Side-chain replacements in a minibinder against Ruthia magnifica 5'-nucleotidase SurE

Target, SurE: MKILISNDDGYQAPGIVQLAQSLTQEHEIIVVAPSENKSASSSSLTFDNPLRPIQISNNVYKIDATPSDCVHLALCGFLNEKIDLVVTGINFGANLGDDVIYSGTVAGAIEGRFLGLPSVAISLASWKGQHFETAGIIAKQLINQISHTQLSHDTVLNVNVPDVSLNYIKGFQTTRLGKRHMSEQSVADKDDPTLYWIGENGKEADNGVGTDFHAIANYYVSVTPLQIDLTKYNEIDTVSKWLNQIK

Starting binder: GNNGFYKMIFDLYKKAAKAKTEAELKAVFDQVYEDYKNGVYGDDSKDYGEAVKEALDELYETLLAELLAQ

Folding the sequences together gives this model.
Amino acid sequence: MKILISNDDGYQAPGIVQLAQSLTQEHEIIVVAPSENKSASSSSLTFDNPLRPIQISNNVYKIDATPSDCVHLALCGFLNEKIDLVVTGINFGANLGDDVIYSGTVAGAIEGRFLGLPSVAISLASWKGQHFETAGIIAKQLINQISHTQLSHDTVLNVNVPDVSLNYIKGFQTTRLGKRHMSEQSVADKDDPTLYWIGENGKEADNGVGTDFHAIANYYVSVTPLQIDLTKYNEIDTVSKWLNQIK
Amino acid sequence: GNNGFYKMIFDLYKKAAKAKTEAELKAVFDQVYEDYKNGVYGDDSKDYGEAVKEALDELYETLLAELLAQ
Repeated sequence: MKILISNDDGYQAPGIVQLAQSLTQEHEIIVVAPSENKSASSSSLTFDNPLRPIQISNNVYKIDATPSDCVHLALCGFLNEKIDLVVTGINFGANLGDDVIYSGTVAGAIEGRFLGLPSVAISLASWKGQHFETAGIIAKQLINQISHTQLSHDTVLNVNVPDVSLNYIKGFQTTRLGKRHMSEQSVADKDDPTLYWIGENGKEADNGVGTDFHAIANYYVSVTPLQIDLTKYNEIDTVSKWLNQIK
Repeated sequence: GNNGFYKMIFDLYKKAAKAKTEAELKAVFDQVYEDYKNGVYGDDSKDYGEAVKEALDELYETLLAELLAQ
């Protein structure tokens, strides 16, 4: 396959280097990734200024932009190449539960939704980053089998890998997203009280059996199929009945 | 396909992890860049020398900051 790889950690981050190396013997790899870490700002398309791809090698480009921008421009713009699959990652840090809606890793994968195969977002579920090689092996296993799936083309697979050596991985679990409690309170900056830090994410609220949180805690690779259509179909009639009561 | 740049960066990360001093880290980067210019990581390396040197300089600053924070 010809695989487009991107991330939100930047084109030289350990995770994307591991991902490219894990896939390059069996697949043709093209990397289009942010010039620097965009994790804090990375879930949107840039419409208010032009973007410049810079070619680093035959198959590697950097752009001072978000992972969504990188994938979008590669698929709909400057590359004259037929891409079979988008894979984002390997992210330095988890993308679990409610965090998915803020994830540049997941957002970049979503940009591949028009291709014939489900896009894949892969994260190493730790801030220590000790076992990117484990996540690379897992990525290779999943992607070598992706053409055999019967999943719809607009499915995105959100994959989280425990940060342990491969021999401690118990297997794969198909999961649903867990949930977090409300975020921690914002904290004023120590040196300038007119500045505030966004508080830490809330603790896990729904981390029960079947969730991505539970799978990671028990040394399983978590694979969560995501949908892009956010419609809450089971509440359309409820909303309609409510609207009919508005005078 | 041929991804010589990432073969180089992968090798660089392995070698840099062993560096304990700024001088050792710089020596790793200098050697990896010489190997790149000499085609150790692939033939396409000769076509992108300036862009690769800039990429290595960026990564050096990042890894040096991490080394000094230990």

All structures and outcomes described here are computed predictions, plausible but untested by experiment.

1. Y48L, in a binder loop, ranks slightly lower than the starting design, which remains the parent. Tyrosine lies along target Q55, I56, S57 and N58, hydrogen bonding to Q55 and N58. Leucine still rests against Q55, I56 and S57 but forms neither bond, and binder A51 loses contact with target I56. A branched hydrocarbon may suit this largely polar stretch a little less well.

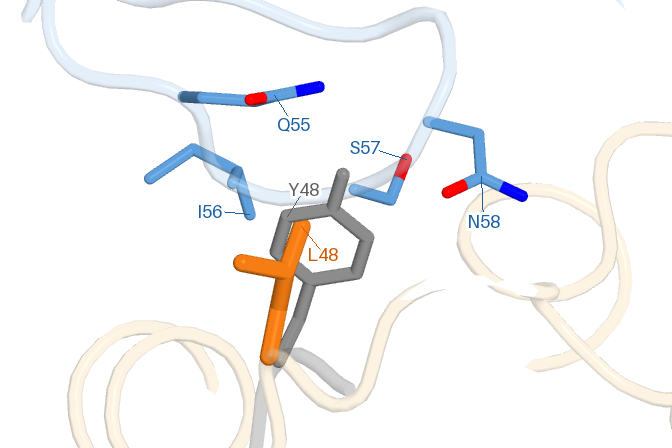
Y48L beside target Q55, I56, S57 and N58, with the old side chain gray, the new one orange and target residues blue. In every panel, a dashed line is a polar contact in that particular model; a bond that most other predictions lack is treated as absent in the text.

2. With Y13M, in the binder's first helix, predicted affinity falls. The tyrosine covers target A13 and P14 and hydrogen bonds to the backbone of Q12. Methionine keeps P14 and reaches V17, but gives up A13 and the bond. This target loop appears to favor a broad ring with a polar tip, and Y13 stays.

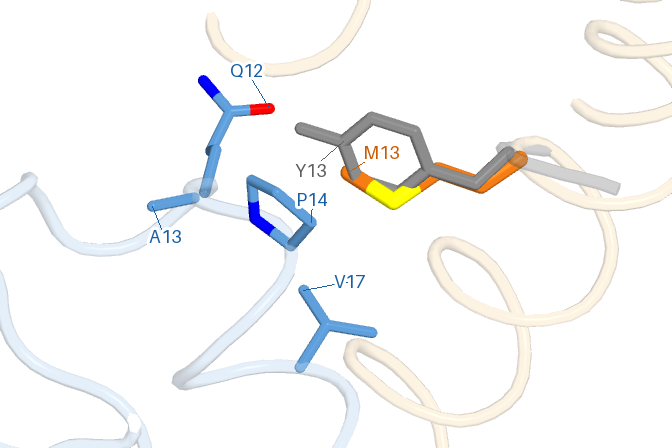
Y13M with target Q12, A13, P14 and V17.

3. F10L, on the same helix, leaves predicted binding about the same and is not adopted. Leucine meets target V17 and Q21 just as phenylalanine does, suggesting that nonpolar bulk is sufficient against this target helix, with or without an aromatic ring.

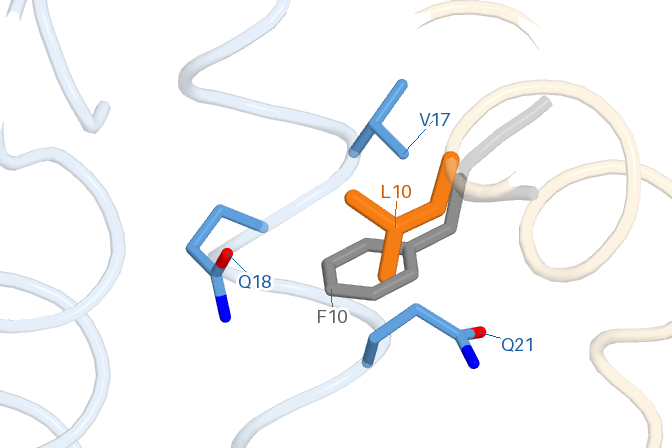
F10L with target V17, Q18 and Q21.

4. The Y48H variant ranks level with the parent, which is retained. Histidine preserves the packing against target Q55, I56 and S57 and the hydrogen bond to N58, losing the bond to Q55. A smaller polar ring seems an adequate substitute in this loop.

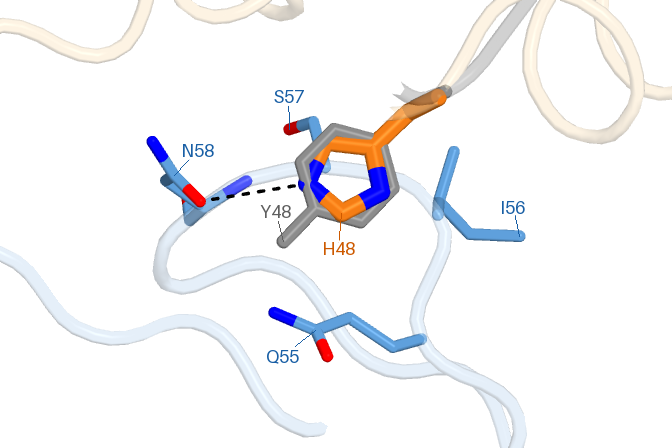
Y48H with target Q55, I56, S57 and N58.

5. Y48E has little effect on predicted affinity and is set aside. Glutamate abandons target Q55 and I56, touching S57 and hydrogen bonding to the backbone of N58. Binder N3 also gains a bond to that backbone. These polar contacts may offset the loss of the ring's packing.

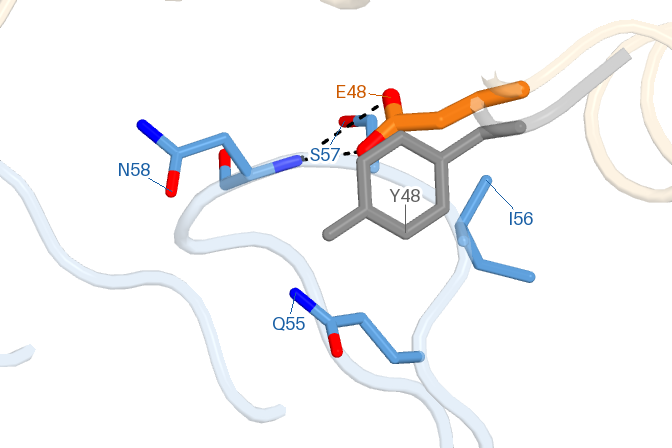
Y48E with target Q55, I56, S57 and N58.

6. A55Q, in the binder's third helix, is predicted to diminish binding. Alanine sits against target Y11 while its backbone bonds to Q12. Glutamine keeps these contacts, adds hydrogen bonds to target Y11 and K62, and reaches I56. However, binder F5 parts from target V60, and binder G1 and K7 lose bonds to target H27 and Q21. The longer side chain may push the binder out of position, and it is discarded.

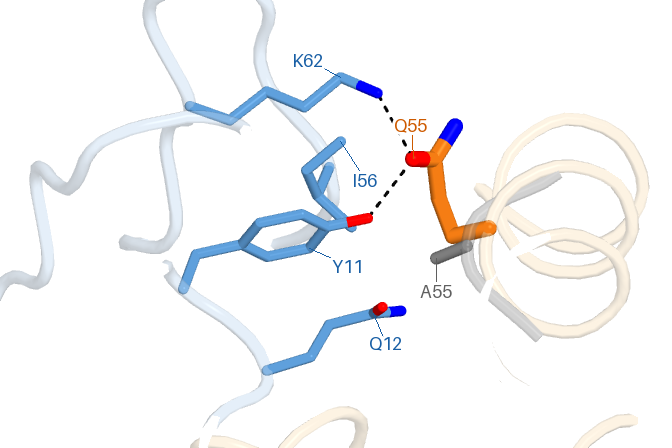
A55Q with target Y11, Q12, I56 and K62.

7. With A55S, predicted binding is stronger, and this variant becomes the parent. Serine retains alanine's contacts and adds hydrogen bonds to target Y11 and Q12, with no losses elsewhere. Its hydroxyl is probably small enough to reach these polar partners without disturbing the surrounding fit.

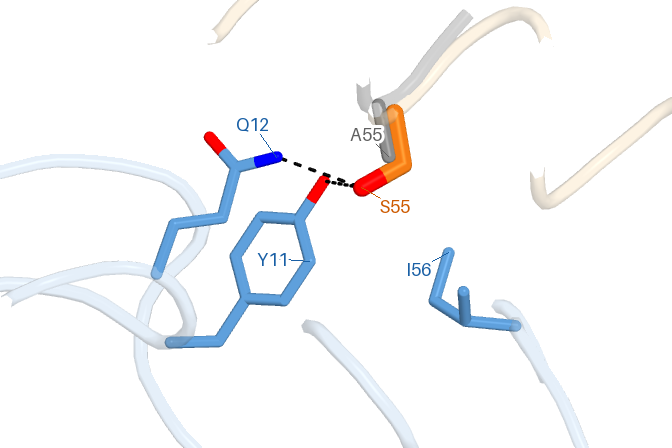
A55S with target Y11, Q12 and I56.

8. I9L, in the first helix, improves the modelled interface and is carried forward. Isoleucine touches only target V17, whereas leucine spans Q12 and V17, and binder Y13 now reaches V17 too. As the side chains are isomers, the gain plausibly comes from shape, with leucine branching farther from the backbone.

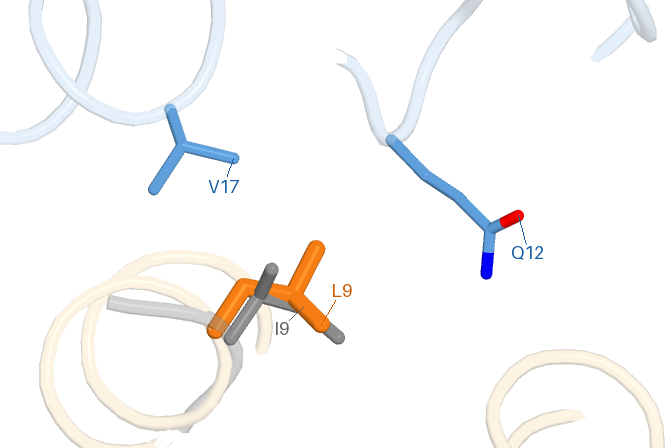
I9L with target Q12 and V17.

9. Predicted affinity is essentially unchanged by A51E, in the third helix, so the parent stands. Glutamate leans on target I56 as alanine does, and its charge finds no partner. Binder N3 gains contacts with target T24 and I29, while binder E58 loses its hydrogen bond to target Y11, changes that may cancel.

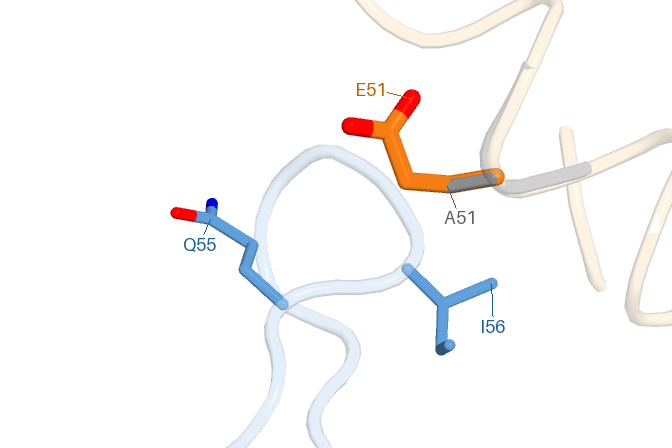
A51E with target Q55 and I56.

10. Y48F ranks alongside the parent and is not kept. Removing the hydroxyl removes the hydrogen bond to target Q55, but the ring still lies along Q55 through N58. As the histidine and glutamate variants also suggest, that bond seems dispensable.

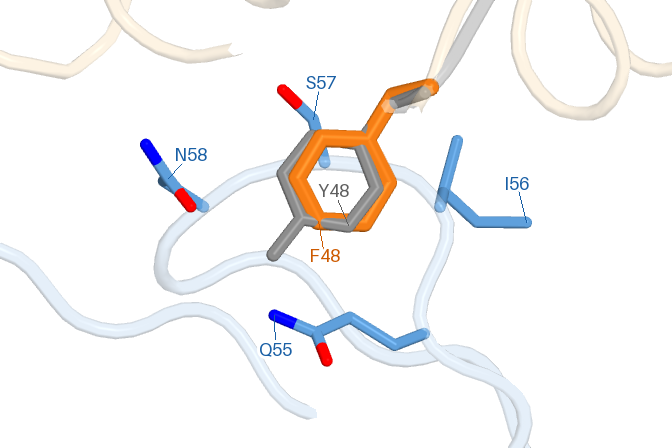
Y48F with target Q55, I56, S57 and N58.

11. The reversion S55A makes no appreciable difference to predicted binding, and the parent keeps serine. The hydroxyl's bonds to target Y11 and Q12 disappear, while the packing on Y11 and the backbone bond to Q12 persist. Serine's earlier advantage is thus not evident in a binder carrying L9, and the contacts do not explain why.

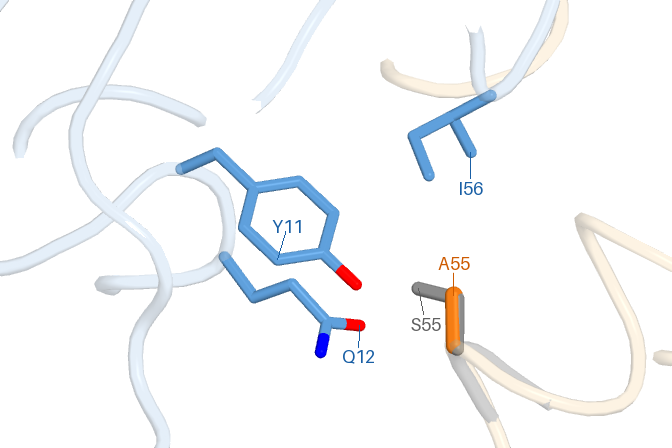
S55A with target Y11, Q12 and I56.

12. When S45I, A51E and S55A are made together, predicted affinity rises slightly, giving a new parent. In the binder loop, S45 has no stable partner, but isoleucine settles against target S57, and neighboring binder D44 forms a bond between its backbone and that of target N58. Position 51 still touches target I56, and position 55 again loses its hydroxyl bonds. Binder Y48 and E58 gain bonds to target N58 and Q12, respectively. A closer fit of the loop could account for the gain, but S45I is not tested alone, so the credit belongs to the combination.

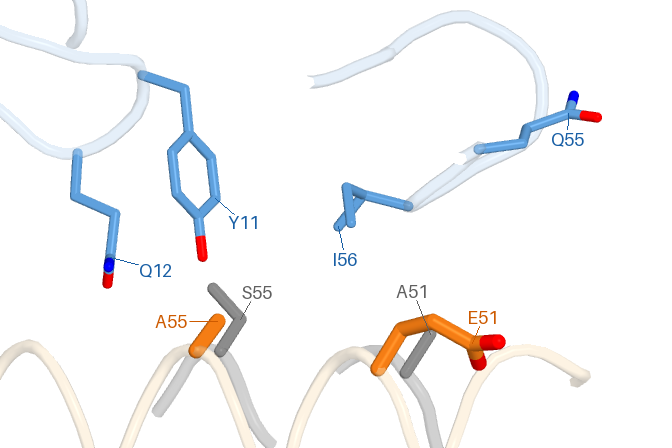
S55A and A51E with target Y11, Q12, Q55 and I56.

13. L64K, late in the third helix, leaves the ranking much as it is and is not adopted. Neither leucine nor lysine makes lasting contact with the target, which probably explains why adding a charge here matters so little.

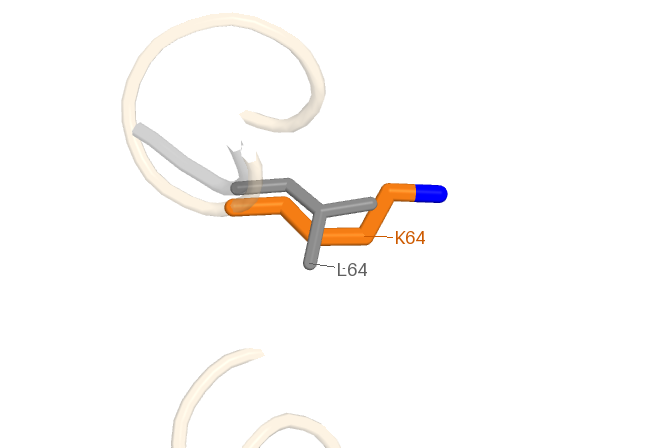
L64K, with no target residue near enough to be drawn.

14. Predicted affinity holds steady with the reversion L9I, and leucine stays. Isoleucine keeps target V17 but loses Q12. Near the binder's N-terminus, G1 loses its bonds while N3 gains contacts with target Q21 and T24. This may compensate, or leucine's earlier advantage may depend on the surrounding sequence.

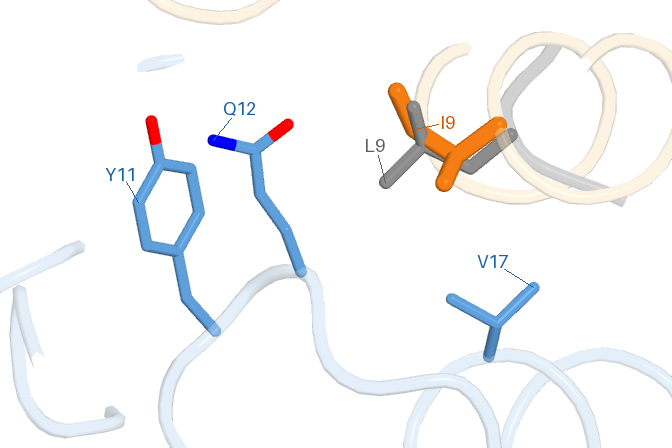
L9I with target Y11, Q12 and V17.

15. The L9T variant ranks about the same as the parent and does not replace it. Threonine holds target V17 and lets go of Q12, which binder F5 now touches. Every side chain tried at position 9 reaches V17, and in this parent that may be enough.

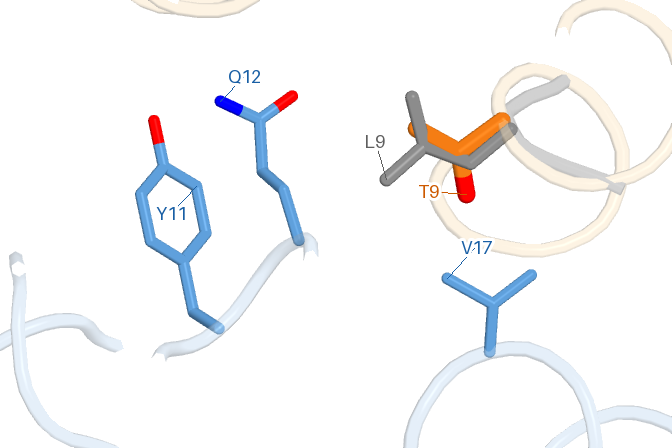
L9T with target Y11, Q12 and V17.

16. With L59S, in the third helix, the modelled interface deteriorates, so leucine is retained. Leucine only grazes target Q12, whereas serine hydrogen bonds to it. Yet binder Y13 loses target A13, and binder G1 loses its bonds to target T24 and H27. Leucine may support the binder's own helical packing, a role that a small polar residue would fill poorly.

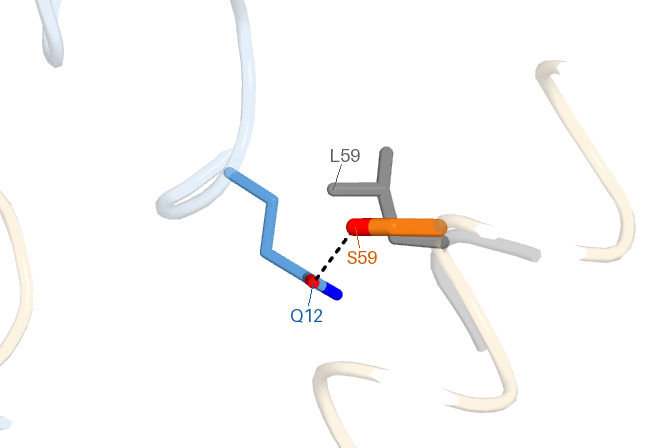
L59S with target Q12.

17. Predicted binding is weaker with Y6W, in the first helix, and the parent is kept. Both rings contact the hydrophobic patch of target V17, A20, V31 and V60, but only tyrosine hydrogen bonds to the backbone of target Y11. Binder G1 and K7 also lose their bonds to the target. The missing hydroxyl and the bulkier ring may both contribute.

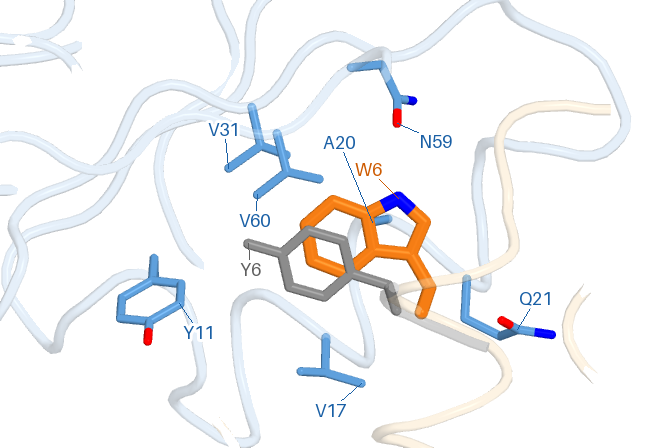
Y6W with target Y11, V17, A20, Q21, V31, N59 and V60.

The best design is variant 12, which differs from the start by I9L, S45I and A51E. It ranks far higher than the starting binder, and its interface is predicted with confidence.

Final binder: GNNGFYKMLFDLYKKAAKAKTEAELKAVFDQVYEDYKNGVYGDDIKDYGEEVKEALDELYETLLAELLAQ

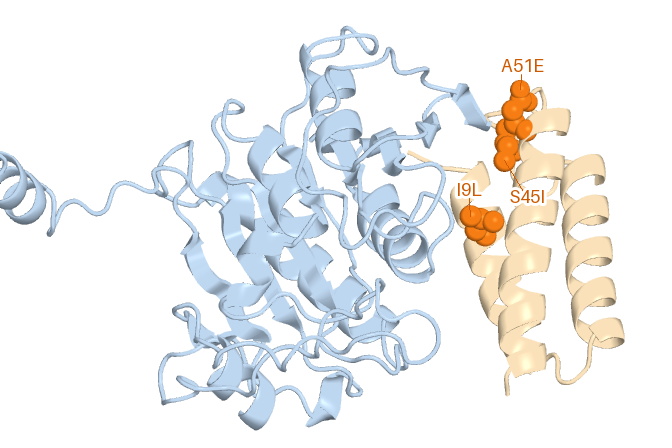
The final complex, with the target pale blue, the binder pale orange and side chains that differ from the start as orange spheres.

The predictions favor a binder whose first helix covers the target's nonpolar surface around V17 and V60, using F5, Y6, L9, F10 and Y13. At positions 6 and 13, tyrosine combines ring packing with a hydrogen bond to the target backbone, and outranks tryptophan and methionine, respectively. Position 10 accepts phenylalanine or leucine. Leucine is a sound choice at 9, although isoleucine and threonine match it in the final sequence.

Along target Q55 to N58, the favored binder loop offers the backbone of D44, isoleucine at 45, and a ring or glutamate at 48, where leucine does slightly less well. In the third helix, position 51 takes alanine or glutamate against target I56, and position 55 calls for a small residue, alanine or serine, against target Y11. Binder E54 and E58 form modelled salt bridges with target K62, though neither is varied. The predictions argue against glutamine at 55 and serine at 59, where new local hydrogen bonding comes with lost contacts elsewhere and lower expected affinity.